# How edits change an antibody's fit to a YlxR family protein

The starting design is an antibody Fv modelled against a YlxR family protein from Chloroflexota. All structures and outcomes here are computed predictions, with no experiment behind them.

Target: MTRSTAKSKKSKRKPRHVPKRTCVGCRRVDEKRALIRVVRRPDGVFVDPTGKMPGRGAYLHDDPACWERGLQGALARALKTELTTEDQQRLQTFAATLKAHPAEEPDA

Starting design: VH: EVTLKESGPALVKPTQTLTLTCTFSGFSFSKDMASVGWIRQPPGKALEWLANIYAFDSKVYNPSLKNRLTISKDTSKNQVVLTMTNMDPVDTATYYCARNPDGGIKVWGQGTMVTVSS VL: DIQMTQSPSSLSASVGDRVTITCLASEDIGDYLAWYQQKPGKAPKLLIYAADSLESGVPSRFSGSGSGTDYTLTISSLQPEDFATYYCQQVFGLVYTFGGGTKVEIK

The two are predicted to dock like this:
Amino acid sequence: MTRSTAKSKKSKRKPRHVPKRTCVGCRRVDEKRALIRVVRRPDGVFVDPTGKMPGRGAYLHDDPACWERGLQGALARALKTELTTEDQQRLQTFAATLKAHPAEEPDA
Amino acid sequence: EVTLKESGPALVKPTQTLTLTCTFSGFSFSKDMASVGWIRQPPGKALEWLANIYAFDSKVYNPSLKNRLTISKDTSKNQVVLTMTNMDPVDTATYYCARNPDGGIKVWGQGTMVTVSS
Amino acid sequence: DIQMTQSPSSLSASVGDRVTITCLASEDIGDYLAWYQQKPGKAPKLLIYAADSLESGVPSRFSGSGSGTDYTLTISSLQPEDFATYYCQQVFGLVYTFGGGTKVEIK
């Protein structure tokens, strides 16, 4: 019998085992693809657009408020490193490009 | 030493817009990665958080009041401004500004009492 | 939106009593909880941050405990200067909420 057809009707994209991560800014869990990875590398802390750069990672929503919390201390804590002045400037410059409604767009 | 001080009208009529200014000293938004928030307290009642503003101008509002609130800052004057539209007698309260580091508020302004009546 | 239920709303106690105040969060807030003391006509004063960390200059008779959704402020031996109203605040999300307050009065 065919009760499983109700589940396939709910999702056109077949939401199998979608990875989830915690945003360190707002502390909510979301799908990994809705989050921006920030990575600690030997030469500093960088935004990782591919999600594949080696190093310790932390995640933030594409939302300026989450980044403000991140830069106030949450990123440094999650990455177990201090952010240098250069790191702070790099990350702040990236955060300045963000819109308050980032989650609506990428999944469409 | 970090200080904050609220200023604005003590009396506002119903339907008017309230504008409050928080003048601060002893820190910088960008250098200290600071944030400033507003909290109010009706007489004899609980504290209510209203809004925060952050170093790079991100803003977060109490969802129940979001349509009535606007927060902004002028870092050249060391000021944060809160605007609240369509004031009602139930909005009578002491309004505080506070430096709002992650995890708890160490430094509060002295508060300013705003009465809303005809 | 995270709701904070604080209890009791008021209590009467004598100097030397052990006082316990509780806050219940509507969801797990991961110890992102602060406690404040407020005296009439004054701004609140931070007592406890991160659920159990004592703020500098706060007497050791104040302590915080709890985890998840359930948090407690304890005053081990109430002093005359401790008659005040106490508030909890969650700082877990971007939207902050306070508990309803607990007024501690002289019996």

Numbering is sequential along each chain. Heavy-chain CDR-H1 and CDR-H2 lie against helices bearing target E68, L71 and Q92. Light-chain CDR-L1 meets target R27 and R28 on a strand, while CDR-L3 and heavy-chain D102 reach both target R27 and R69. Each mutant is made from, and compared with, the best design so far, called the reference.

## Heavy-chain S35P + D57G + light-chain F92R

Heavy-chain S35 and D57 graze target Q72 and E68, respectively, and light-chain F92 rests against target R27. Will these edits let the binder engage the target more strongly?

No, less strongly in the prediction, so the reference stays. No reliable pose emerges. Arginine may be repelled by target R27, and proline and glycine may disturb the backbone, but the effects cannot be separated.

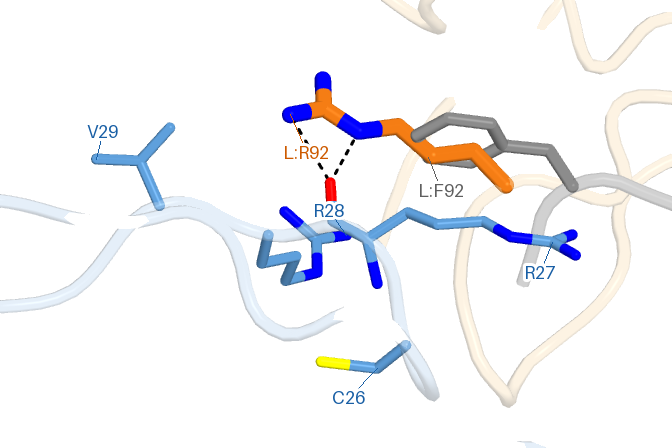
Light-chain F92R is shown with the old side chain gray, the new one orange, and target C26, R27, R28 and V29 blue. Each close-up shows one of several predicted models, with close polar atoms joined by dashes; the description keeps to bonds found in a majority of the models.

## Heavy-chain D102Y

Heavy-chain D102, in CDR-H3, forms salt bridges with target R27 and R69. Does the D102Y mutant bind more tightly than the reference?

No; predicted binding is weaker, and the edit is dropped. The mutant's placement is uncertain, but losing a negative charge between arginines is a plausible cost.

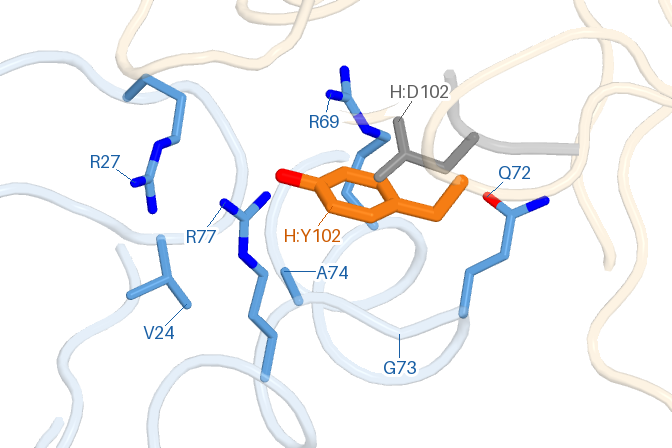
Heavy-chain D102Y is shown with target R27, R69, Q72 and R77.

## Light-chain Y32W

Light-chain Y32, in CDR-L1, leans on target R27. Is binding gained or reduced with Y32W?

Gained, as modelled, and this mutant becomes the reference. Tryptophan keeps the contact and also reaches target R77. Its broader ring probably offers a better face for an arginine's flat, charged end.

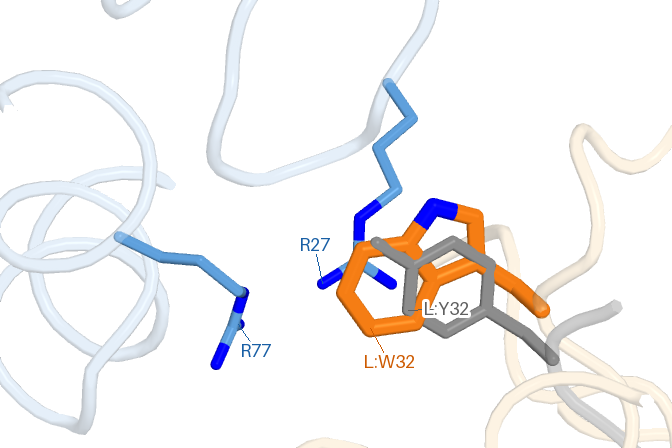
Light-chain Y32W is shown with target R27 and R77.

## Heavy-chain F56Y + D57Y + light-chain W32Q

Heavy-chain F56 and D57 make backbone hydrogen bonds with target E68, and F56 also touches target Q92. Light-chain W32 meets target R27 and R77. Do these edits help or hurt?

They hurt predicted binding badly and are discarded. There is no dependable pose to inspect. Losing the tryptophan ring may contribute, as may crowding in CDR-H2.

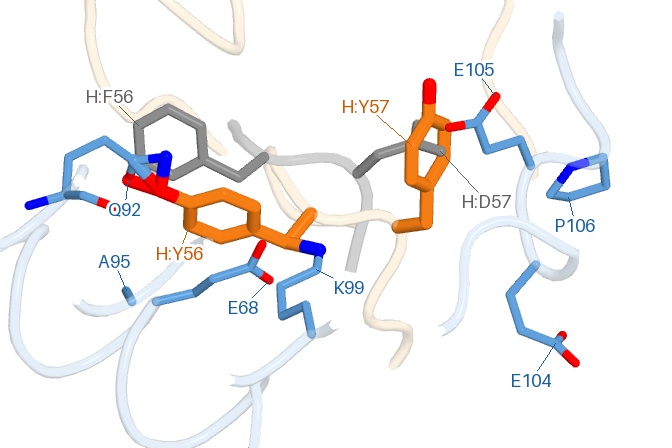
Heavy-chain F56Y + D57Y is shown with target E68, Q92 and A95.

## Heavy-chain G103L

Heavy-chain G103, in CDR-H3, has no lasting contact with the target. Would G103L be considered an affinity-maturing change?

No, it sharply erodes predicted affinity, and the reference stands. The mutant cannot be placed with confidence. With its present neighbours, this position may need glycine's flexibility or small size.

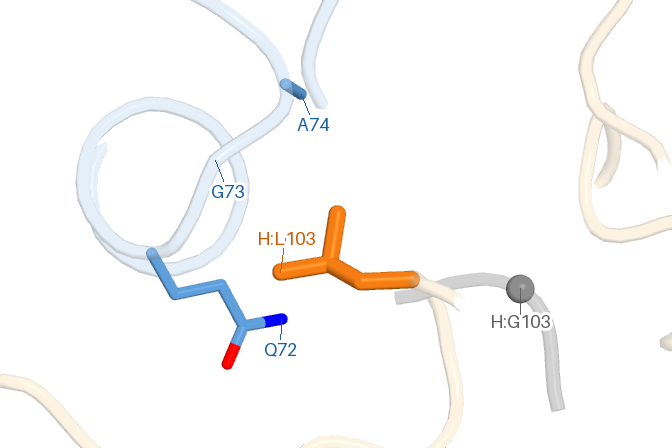
Heavy-chain G103L is shown with target Q72, G73 and A74.

## Heavy-chain F56L

Heavy-chain F56, in CDR-H2, lies against target E68 and Q92. Is F56L likely to harm binding?

No, it is predicted to be beneficial and is carried forward. Leucine keeps both contacts and the backbone bond with target E68, although heavy-chain N100 loses a backbone bond with target Q72. The ring seems dispensable, but the contacts do not explain the gain.

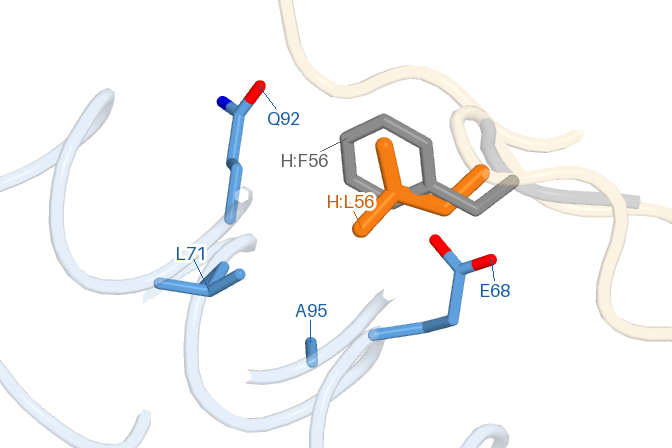
Heavy-chain F56L is shown with target E68, L71, Q92 and A95.

## Heavy-chain S30L

Heavy-chain S30, in CDR-H1, makes no consistent contact. Will S30L let the binder engage the target more strongly?

Yes, more strongly by prediction, and the edit joins the reference. Leucine just brushes target Q92. It may cover a little more surface at the rim, though so light a touch is thin evidence.

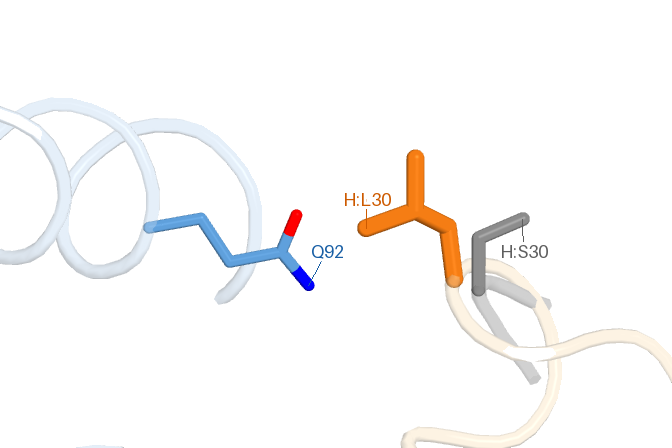
Heavy-chain S30L is shown with target Q92.

## Heavy-chain Y54L + light-chain W32Q + F92W

Heavy-chain Y54 lies across target E68 and R69. Light-chain W32 and F92 both touch target R27, and F92 also meets target R28. Does this mutant bind more tightly than the reference?

No; computed binding is weaker, and it is set aside. Heavy-chain L54 keeps only target E68, light-chain Q32 switches to target R77, and light-chain W92 still touches target R27 but loses the backbone bonds with target R27 and R69. Despite gains elsewhere, a looser hold on these arginines may be responsible.

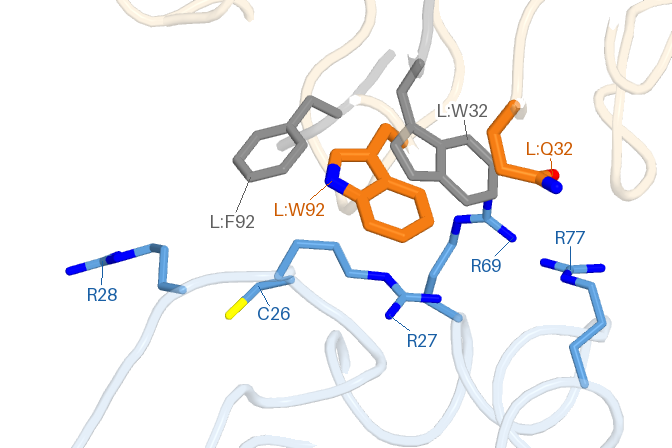
Light-chain W32Q + F92W is shown with target R27, R28, R69 and R77.

## Heavy-chain S58E

Heavy-chain S58, in CDR-H2, nestles against target A65 and E68, hydrogen-bonding to both. Is binding gained or reduced with S58E?

Greatly reduced in the prediction, so serine stays. No trustworthy pose results. Glutamate is probably too long for this spot, and it brings a like charge toward target E68.

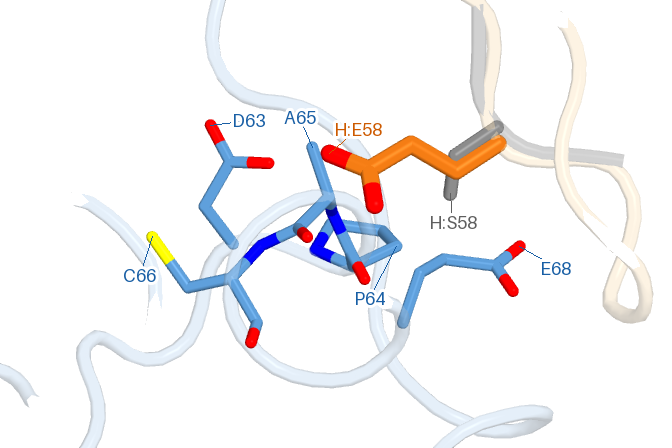
Heavy-chain S58E, laid onto the earlier design's pose, is shown with target D63, A65 and E68.

## Light-chain W32Y

In the current reference, light-chain W32 rests on target R27 alone. Does returning to tyrosine help or hurt?

It hurts predicted binding severely, and tryptophan is retained. Tyrosine still meets target R27, and light-chain V91 even gains a backbone bond with target R69. The contacts do not account for the loss, though it again suggests that the larger ring matters.

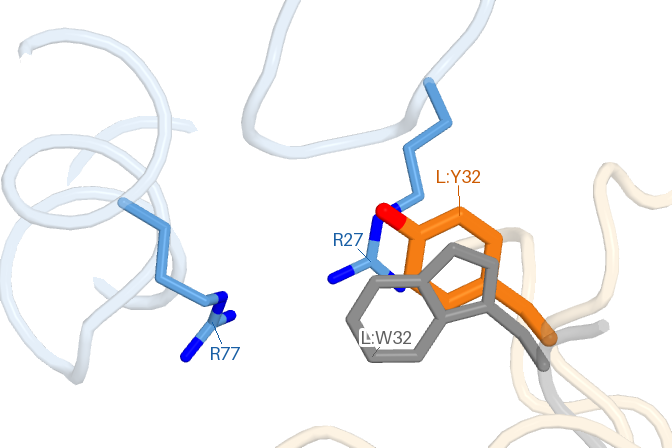
Light-chain W32Y is shown with target R27 and R77.

## Heavy-chain P101N

Heavy-chain P101, in CDR-H3, only skims target Q72. Would P101N count as affinity-maturing?

No, it erodes computed affinity, leaving the reference unchanged. Asparagine finds no stable contact. Proline's rigidity may help shape this version of the loop, which has a flexible glycine nearby.

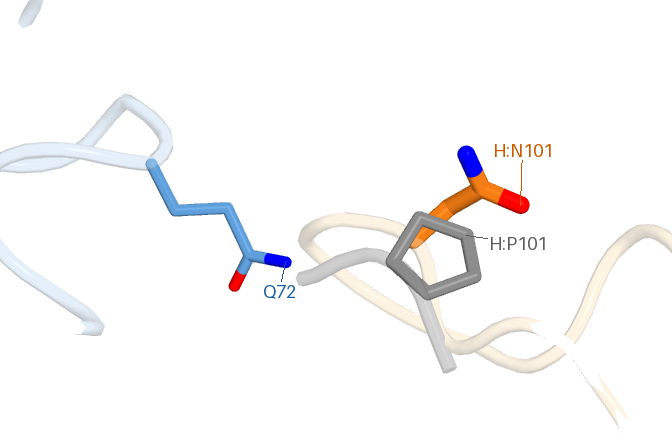
Heavy-chain P101N is shown with target Q72.

## Heavy-chain P101N + G103L + light-chain Y96W

Heavy-chain P101 grazes target Q72, heavy-chain G103 has no regular partner, and light-chain Y96, in CDR-L3, grazes target R69. Is editing them together likely to harm binding?

No, it is predicted to be beneficial, and all three edits enter the reference. Heavy-chain L103 now presses against target R77, while the other two keep only faint contacts. Heavy-chain L30, M33 and Y54 gain contacts with target Q92, E68 and Q72, respectively.

Both heavy-chain edits fare worse alone, so context matters. They may reshape CDR-H3 jointly, or the new tryptophan may support it; no single edit can take the credit.

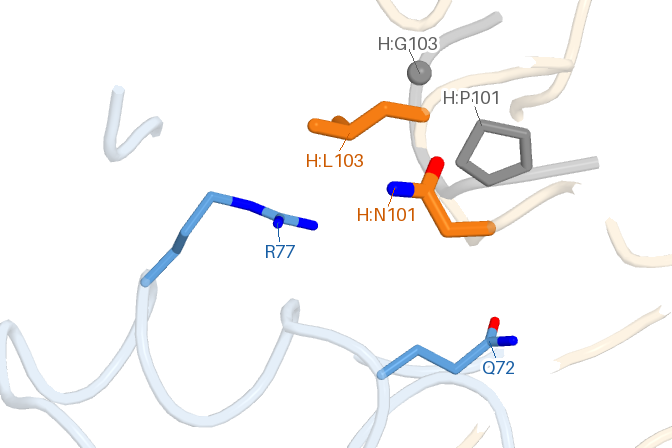
Heavy-chain P101N + G103L is shown with target Q72 and R77.

## Heavy-chain N101Y

Heavy-chain N101 lightly touches target Q72. Will N101Y let the binder engage the target more strongly?

No, less strongly as modelled, so asparagine stays. Tyrosine also just skims target Q72. Heavy-chain D102 gains contacts with target Q72 and A74 but loses its salt bridge with target R27, and light-chain V91 loses its backbone bond with that arginine. The ring may push the loop into a poorer arrangement.

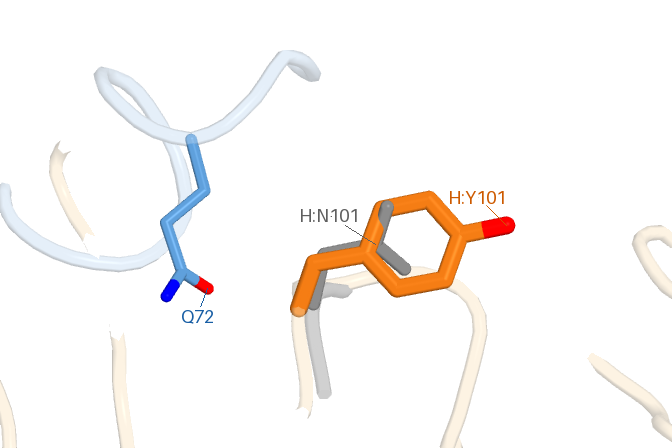
Heavy-chain N101Y is shown with target Q72.

## Light-chain G93K

Light-chain G93, in CDR-L3, makes a backbone hydrogen bond with target R69. Does the G93K mutant bind more tightly than the reference?

No; predicted binding is much weaker, and glycine remains. That bond survives, but light-chain V91 loses its bond with target R27. Lysine probably brings unwelcome bulk and positive charge to an arginine-rich patch.

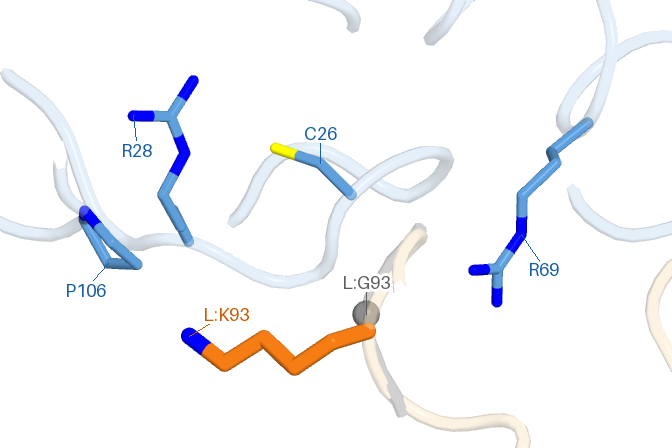
Light-chain G93K is shown with target C26, R28 and R69.

## Heavy-chain M33K + S35Q + Y54R

Heavy-chain M33 and Y54 together cover target E68, R69, L71, Q72 and Q92, and heavy-chain S35 hydrogen-bonds to target Q72. Is binding gained or reduced with these edits?

Heavily reduced by prediction, and none is kept. The pose is unresolved. Charged side chains may be costly to bury here, and glutamine may not fit in serine's place, but the blame cannot be divided.

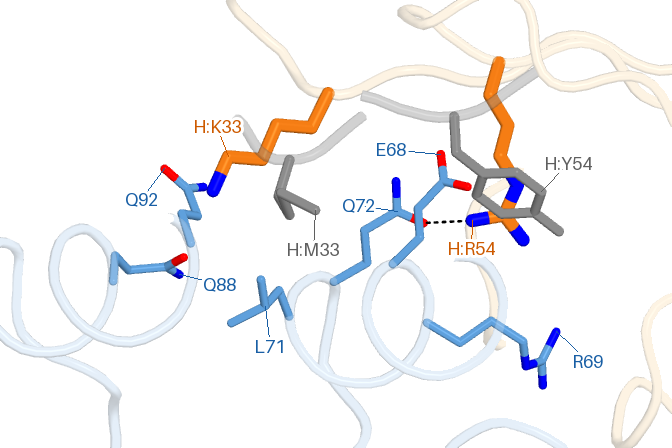
Heavy-chain M33K + Y54R is shown with target E68, R69, L71, Q72 and Q92.

## Heavy-chain M33V + D102I + light-chain W32F

Heavy-chain M33 touches target E68, L71 and Q92, heavy-chain D102 forms salt bridges with target R27 and R77, and light-chain W32 lies against target R27. Do these edits help or hurt?

They hurt predicted binding, and the reference holds. Valine keeps target L71, isoleucine settles against target R69 and Q72 through A74, and phenylalanine shifts to target R77. The new packing probably fails to repay the lost salt bridges and hold on target R27.

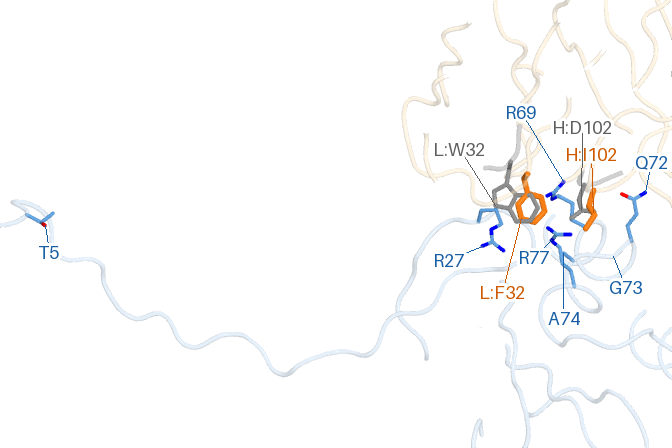
Heavy-chain D102I + light-chain W32F is shown with target R27, R69, Q72 and R77.

## The final design and what the target favors

The best design carries heavy-chain S30L + F56L + P101N + G103L and light-chain Y32W + Y96W. It ranks far above the start in the predictions, with a confidently modelled interface.

Final design: VH: EVTLKESGPALVKPTQTLTLTCTFSGFSFLKDMASVGWIRQPPGKALEWLANIYALDSKVYNPSLKNRLTISKDTSKNQVVLTMTNMDPVDTATYYCARNNDLGIKVWGQGTMVTVSS VL: DIQMTQSPSSLSASVGDRVTITCLASEDIGDWLAWYQQKPGKAPKLLIYAADSLESGVPSRFSGSGSGTDYTLTISSLQPEDFATYYCQQVFGLVWTFGGGTKVEIK

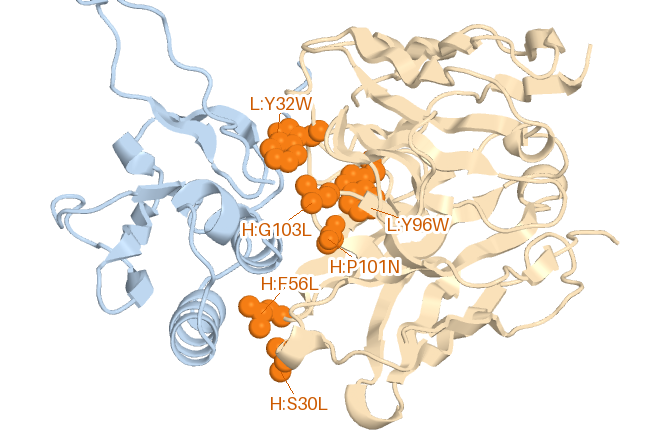
The final complex is shown with the target pale blue, the binder pale orange and side chains that differ from the start as orange spheres.

Around target R27, R28, R69 and R77, the predictions favor acids at heavy-chain 102 and light-chain 27, tryptophan at light-chain 32, and backbone hydrogen bonds from light-chain V91, F92 and G93. Along the helices, they favor hydrophobic or aromatic side chains at heavy-chain M33, Y54 and L56, leucine at heavy-chain 30, and small hydrogen-bonding serines at heavy-chain 35 and 58. Heavy-chain N101 and L103 are favored as a set with light-chain W96, though neither helps alone.

The predictions disfavor positive charge near the target's arginines, a long acidic side chain beside target E68, a smaller side chain at light-chain 32, and loss of the charge at heavy-chain 102.